# Tuning a minibinder against a DinB-like protein

The target is a DinB-like domain-containing protein from Deinococci.

Target sequence: MTSDSALRRHVRDLLTKAQAHLMFDDVIRDFPLARLNERRDGLPYSAFEVLWHLRFTQRDILNFVREEPYEEVAWPAAYWPHRQDATEAEWHAEVAAFRADLAALLALLDDPRTDLFAVVPNGQPPQGEGQTWLREFLLVADHNAYHLGTLTVLRRLLDGA

Starting binder: SETVPEVFRRRIRDLINNAPLADEAKAVAREFLRDVVTGGFSGLVFGGFREKISAYIQRLQDIADRETDPDKKANAEEVVLNIDFLL

Structure prediction before any mutation:
Amino acid sequence: MTSDSALRRHVRDLLTKAQAHLMFDDVIRDFPLARLNERRDGLPYSAFEVLWHLRFTQRDILNFVREEPYEEVAWPAAYWPHRQDATEAEWHAEVAAFRADLAALLALLDDPRTDLFAVVPNGQPPQGEGQTWLREFLLVADHNAYHLGTLTVLRRLLDGA
Amino acid sequence: SETVPEVFRRRIRDLINNAPLADEAKAVAREFLRDVVTGGFSGLVFGGFREKISAYIQRLQDIADRETDPDKKANAEEVVLNIDFLL
Repeated sequence: MTSDSALRRHVRDLLTKAQAHLMFDDVIRDFPLARLNERRDGLPYSAFEVLWHLRFTQRDILNFVREEPYEEVAWPAAYWPHRQDATEAEWHAEVAAFRADLAALLALLDDPRTDLFAVVPNGQPPQGEGQTWLREFLLVADHNAYHLGTLTVLRRLLDGA
Repeated sequence: SETVPEVFRRRIRDLINNAPLADEAKAVAREFLRDVVTGGFSGLVFGGFREKISAYIQRLQDIADRETDPDKKANAEEVVLNIDFLL
């Protein structure tokens, strides 16, 4: 196993496997859809809002590595939904979009033409900060893990545990 | 109804206006709120975003660590918590 193939495997595991935290499919399975919009126990966001944020931010990173030109979005306002009355259909649409975009990220990771140590086109100075493909895949894993942890806790509160 | 960022801005504003909070912490919190409103933050893909957030958090935590009034200390840490929730 080469260093490159080992690194790609470890990054893929961070994106897809339940190692240190529940993974997306674990957290989503049988989610209590009647309670999508409840902001509970002093938390300022609902399950839908966290899912939307998770999906949006993953897509933002995917756009950064894939779109030319990349169009920067405004933090924090663009990173959160503007409505609080999501339907179950909207929940399922967000789940499907997250899965599709993760598959697109994994396809880029699995493509041997993706040089993990190369700066992505949008990362080129002066507009970029030297962000590599590896950094962007790790950022996805980092952000996903954080909010999957949040969504896990919120689900337990909603399940009455 | 308030969006997630609007809730956090309101909570921080309430601490500035209505809670025991050191003047130095109020000034830092107001600066943060101005940056949020004026688009002073880059997007999440940029390292400058995280450095700027961490600097605000560190400044507020340093004030809280020096604070001897327990209510002022707790409220400075509450500002930090509200900034953290936006991440």

All structures and binding effects here are computed predictions, not laboratory measurements.

## Round 1: S42T

In what direction, if any, is S42T predicted to move binding?

Result: None; it stays put.

The binder's loop residue Ser42 only grazes target Glu72 and Trp75. Threonine keeps the hydroxyl, adds a methyl group and merely brushes Glu72. The starting binder remains the template, the best design so far, on which each variant is built.

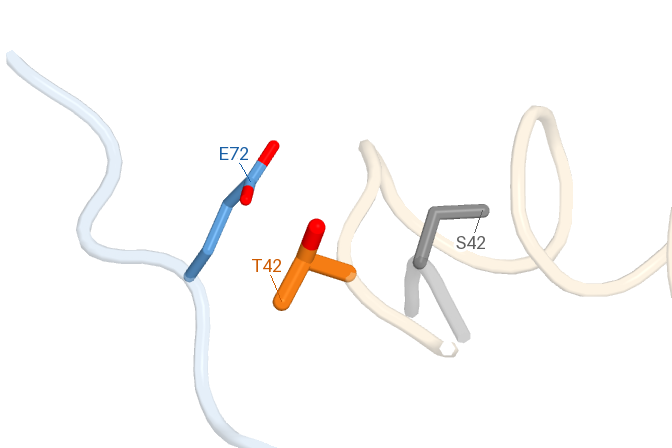
S42T beside target Glu72, with the old side chain gray, the new one orange and the target's residues blue. Throughout, dashed lines are the polar contacts of just the one model drawn; the discussion ignores those that don't recur across predictions.

## Round 2: F49Y

Is the F49Y variant predicted to hold onto the target as well as before?

Result: Yes, just as well.

Phe49, in binder helix 3, rests against target Trp75. Tyrosine preserves that aromatic contact and also reaches target Tyr79, with no evident benefit. The template keeps Phe49.

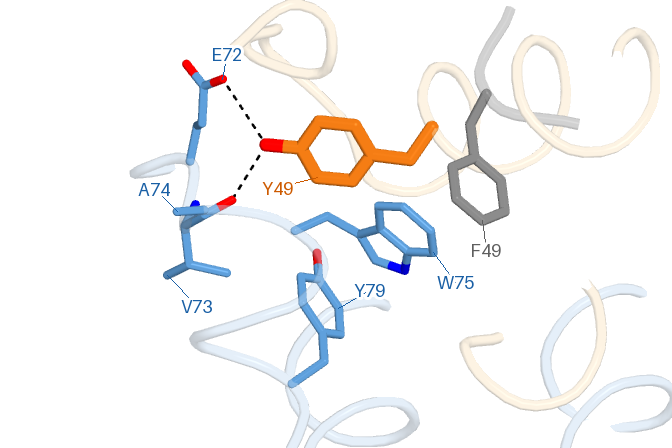
F49Y with target Glu72, Trp75 and Tyr79.

## Round 3: F46Y+F85Y

Does F46Y+F85Y make a better or a worse predicted binder?

Result: Neither; it stays comparable.

In binder helix 3, the ring at position 46 stays against target Phe64 and Glu72, exchanging Glu129 for Tyr70. In helix 4, either ring at position 85 just skims target Tyr45 and Trp80. The added hydroxyls seem tolerated, but neither is carried forward.

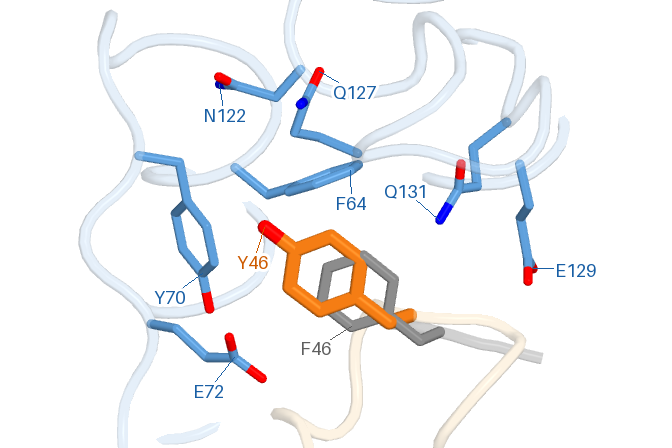
F46Y with target Phe64, Tyr70, Glu72 and Glu129.

## Round 4: G47H

Is G47H expected to increase affinity?

Result: No; no change is expected.

The backbone of Gly47, in binder helix 3, hydrogen-bonds to target Glu129. Histidine gives up that bond and only brushes target Gln131 and Arg135, suggesting the bond is dispensable. The template stands.

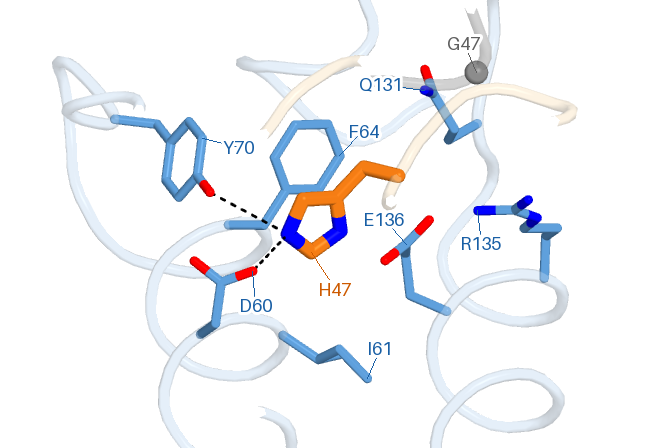
G47H near target Gln131 and Arg135, with the old binder laid onto the new pose.

## Round 5: R11G+G43Y

Does the R11G+G43Y variant lose predicted affinity?

Result: Yes, predicted affinity is lost.

Arg11, in binder helix 1, hydrogen-bonds to the backbone of target Gly42 and lies against Pro44; glycine makes no lasting contact. In the binder's loop, Tyr43 meets target Thr57 and Tyr79, but this position's backbone bond to Glu72 disappears. Either mutation could be responsible, and both are dropped.

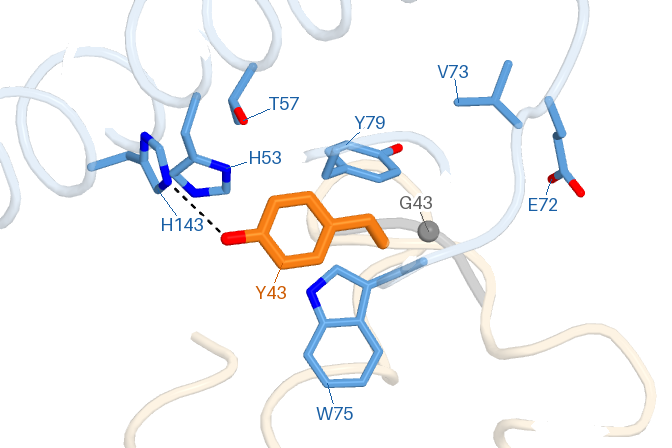
G43Y with target Thr57, Glu72 and Tyr79.

## Round 6: E2Y

If we make E2Y, do we lose predicted affinity?

Result: Yes, it is predicted to fall sharply.

Near the binder's N-terminus, Glu2 forms backbone hydrogen bonds to target Arg39 and Gln84. The variant cannot be placed reliably on the target, so contacts cannot explain the loss. Perhaps a bulky, uncharged ring suits this polar spot poorly. Glu2 stays.

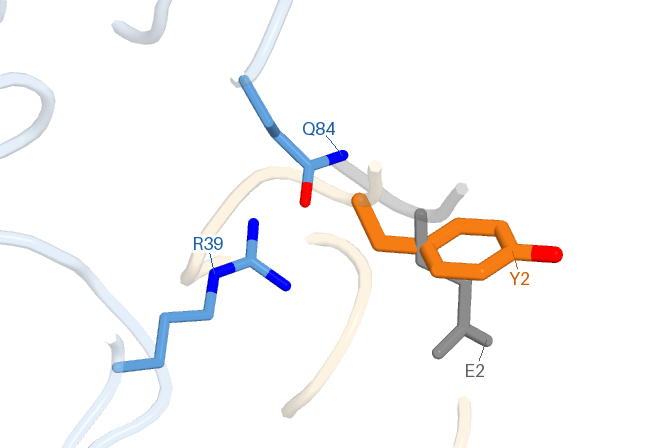
E2Y laid onto the earlier pose, beside target Arg39 and Gln84.

## Round 7: F46E+L86I

Which way, if any, would F46E+L86I move predicted binding?

Result: Steeply downward.

Binder Phe46 lies against target Phe64, Glu72 and Glu129, while Leu86, in binder helix 4, covers target Trp75 and Pro76. The variant has no dependable pose. Putting a negative charge near those glutamates is a plausible cause, though isoleucine's different branching may also matter. Neither is kept.

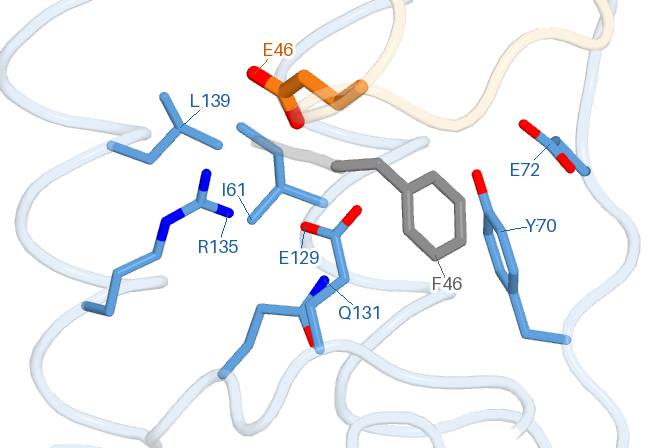
F46E laid onto the earlier pose, with target Tyr70, Glu72 and Glu129.

## Round 8: V45S

Is the V45S variant predicted to hold on as well as the template?

Result: Yes, and even better.

The binder's loop residue Val45 contacts target Ile61, Phe64 and Tyr70, with backbone bonds to Gln131 and Arg135. Serine retains only Phe64. However, binder Phe46 now reaches target Tyr79 and His143, so the smaller, polar residue may let this segment settle differently. V45S enters the template.

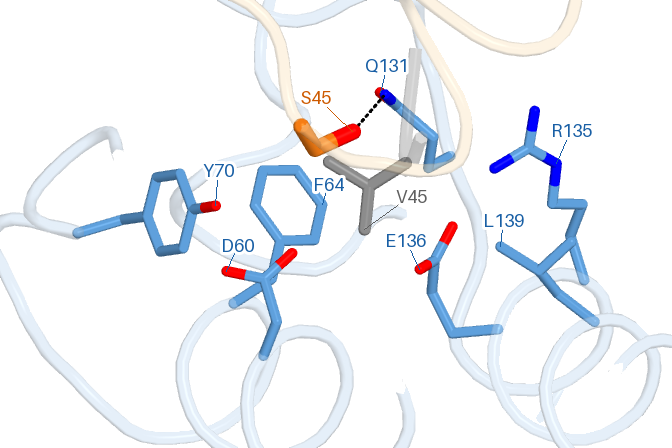
V45S with target Phe64, Tyr70, Gln131 and Arg135.

## Round 9: T3K+S45V

Would you expect T3K+S45V to give a better or a worse binder?

Result: A far worse binder is predicted.

Thr3, in the binder's N-terminal loop, lightly touches target His82 and its neighbours; lysine leans on His82 more fully. Binder Val45 regains target Tyr70, but binder Glu51 loses a salt bridge to target Arg135. Undoing V45S probably contributes, although lysine's share is unknown. The template is unchanged.

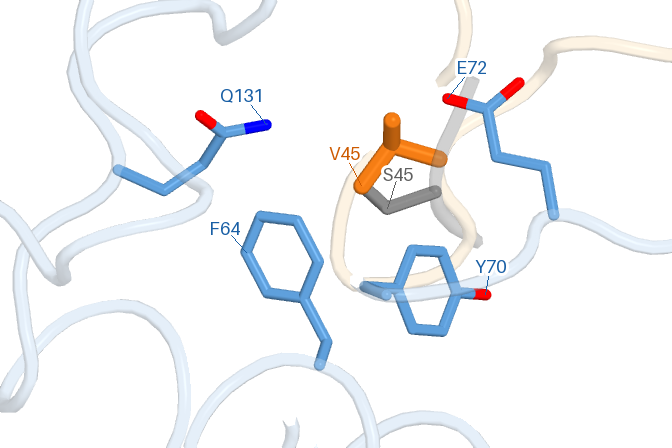
S45V with target Phe64, Tyr70, Glu72 and Gln131.

## Round 10: R11Q

Is R11Q expected to raise affinity?

Result: No; about the same affinity is expected.

Binder Gln11 loses arginine's hydrogen bond to target Gly42 and only grazes Pro44. That bond thus appears unnecessary, hinting that round 5 suffered from Tyr43 or from placing flexible glycine in a helix. The template retains Arg11.

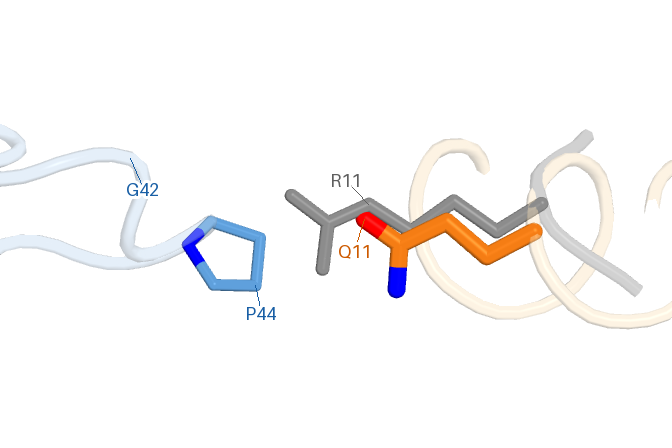
R11Q with target Gly42 and Pro44.

## Round 11: T3Y

Does the T3Y variant lose modelled affinity?

Result: Yes, a great deal.

Binder Thr3 makes only glancing contact with target Arg39, Pro81, His82 and Gln84, yet tyrosine leaves no trustworthy bound arrangement. Those light contacts do not explain the drop; the terminus may lack room for a ring. Thr3 stays.

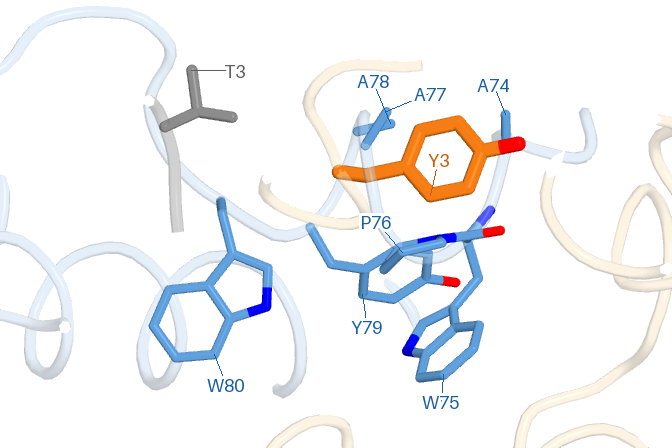
T3Y laid onto the earlier pose, with target Trp75, Pro76 and Trp80.

## Round 12: E2N+G47Y

If we make E2N+G47Y, does computed affinity fall?

Result: Yes, it falls a long way.

In the template, Glu2 bonds through its backbone to target Arg39 and Gln84, and Gly47 to target Arg135. No reliable complex emerges for the variant. Lost charge at position 2 or added bulk at 47 could be responsible, although 47 accepts histidine in round 4. Both mutations are discarded.

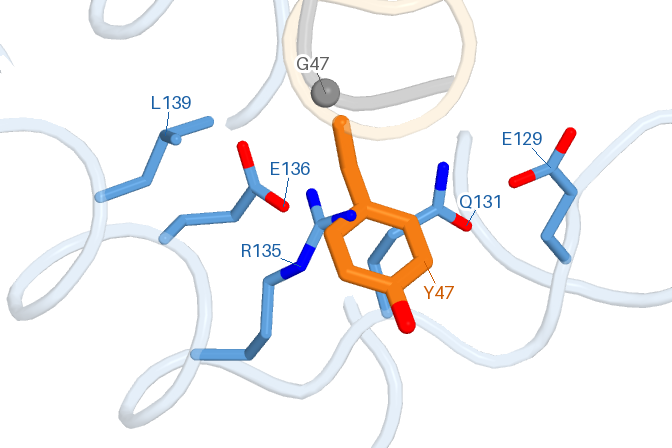
G47Y laid onto the earlier pose, with target Glu129, Gln131 and Arg135.

## Round 13: F49K

In what direction, if any, would F49K move predicted binding?

Result: Upward.

Binder Phe49 sits against target Trp75 and Tyr79. Lysine keeps those contacts while adding a salt bridge to target Glu72 and a hydrogen bond to the backbone of Val73. Its hydrocarbon stem likely suits the rings, and its charged tip offers what phenylalanine and tyrosine cannot. F49K joins the template.

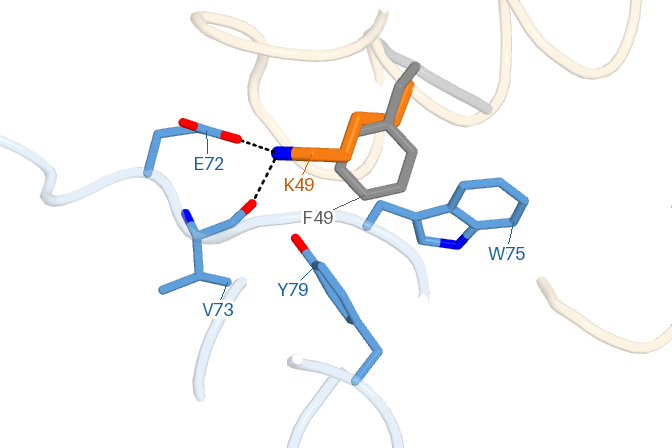
F49K with target Glu72, Val73, Trp75 and Tyr79.

## Round 14: K49A

Is the K49A variant expected to hold onto the target as well as before?

Result: No, it is expected to hold on less well.

Binder Ala49 still touches target Trp75 but no longer reaches Glu72, Val73 or Tyr79. This supports the idea that lysine's length and charge matter here. Lys49 stays.

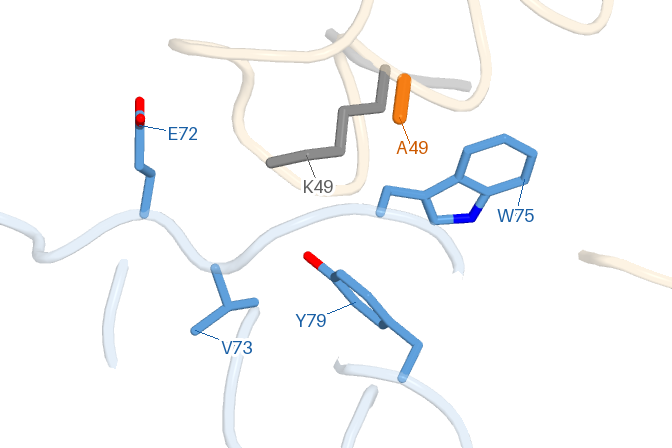
K49A with target Glu72, Val73, Trp75 and Tyr79.

## Round 15: F8V+I53A

Does F8V+I53A turn the template into a better or a worse predicted binder?

Result: A better one.

In binder helix 1, Val8 keeps phenylalanine's contact with target Pro44 but loses Tyr45. In helix 3, Ala53 touches target Trp75, as isoleucine does. Binder Lys49 gains a hydrogen bond to target Tyr79, and binder Phe85 reaches target Leu43, while some other contacts vanish. Less bulk may ease the fit, but neither mutation can be credited alone. Both enter the template.

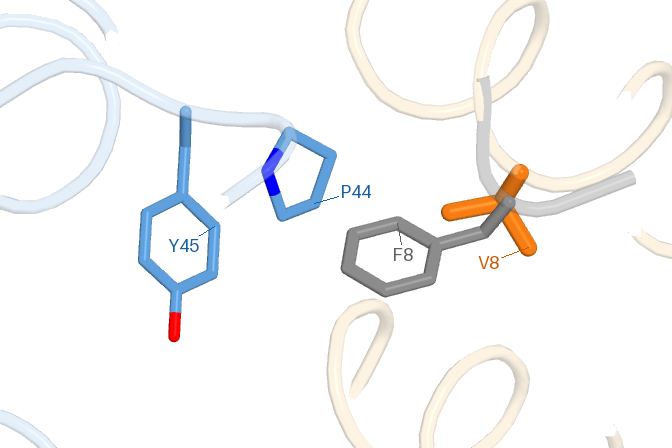
F8V with target Pro44 and Tyr45.

## Round 16: E51V

Is E51V expected to increase affinity?

Result: No; no change is expected.

Glu51, in binder helix 3, forms a salt bridge with target Arg135 but also lies near the like-charged target Glu129. Valine merely brushes Arg135. Removing an attraction and a repulsion together may cancel out. The template keeps Glu51.

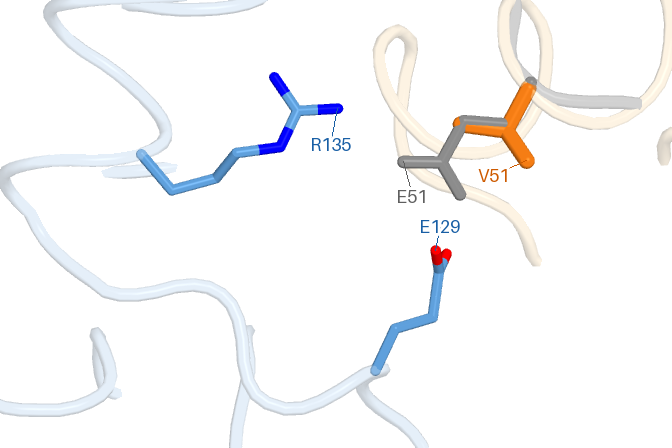
E51V with target Glu129 and Arg135.

## The resulting design

The best design carries F8V+V45S+F49K+I53A. It is predicted to bind far better than the start, with a confidently modelled interface.

Final sequence: SETVPEVVRRRIRDLINNAPLADEAKAVAREFLRDVVTGGFSGLSFGGKREKASAYIQRLQDIADRETDPDKKANAEEVVLNIDFLL

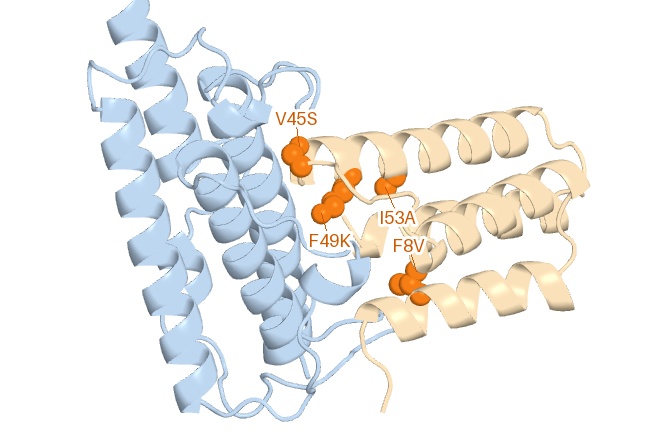
The whole final complex, with the target pale blue, the binder pale orange and side chains that differ from the start as orange spheres.

## What this target wants

The predictions favor a long, positively charged side chain at binder position 49, lying along target Trp75 and Tyr79 and pairing with Glu72. At 45 they prefer small, polar serine to valine. Beside it, binder Phe46 occupies a largely hydrophobic patch that includes target Ile61, Trp75, Tyr79 and Leu139. Smaller nonpolar residues at binder positions 8 and 53 are favored as a pair.

Around these, binder Phe32, Val36, Phe41 and Leu86 supply hydrophobic cover for target Trp75 and Pro76, while binder Val4, Val7 and Phe85 gather around target Pro44.

The predictions argue against tyrosine at binder positions 2 and 3 and against shortening Lys49 to alanine. Glutamate at 46 is also suspect, though tested only alongside another mutation. Positions 11, 42 and 51 appear more forgiving, accepting glutamine, threonine and valine, respectively.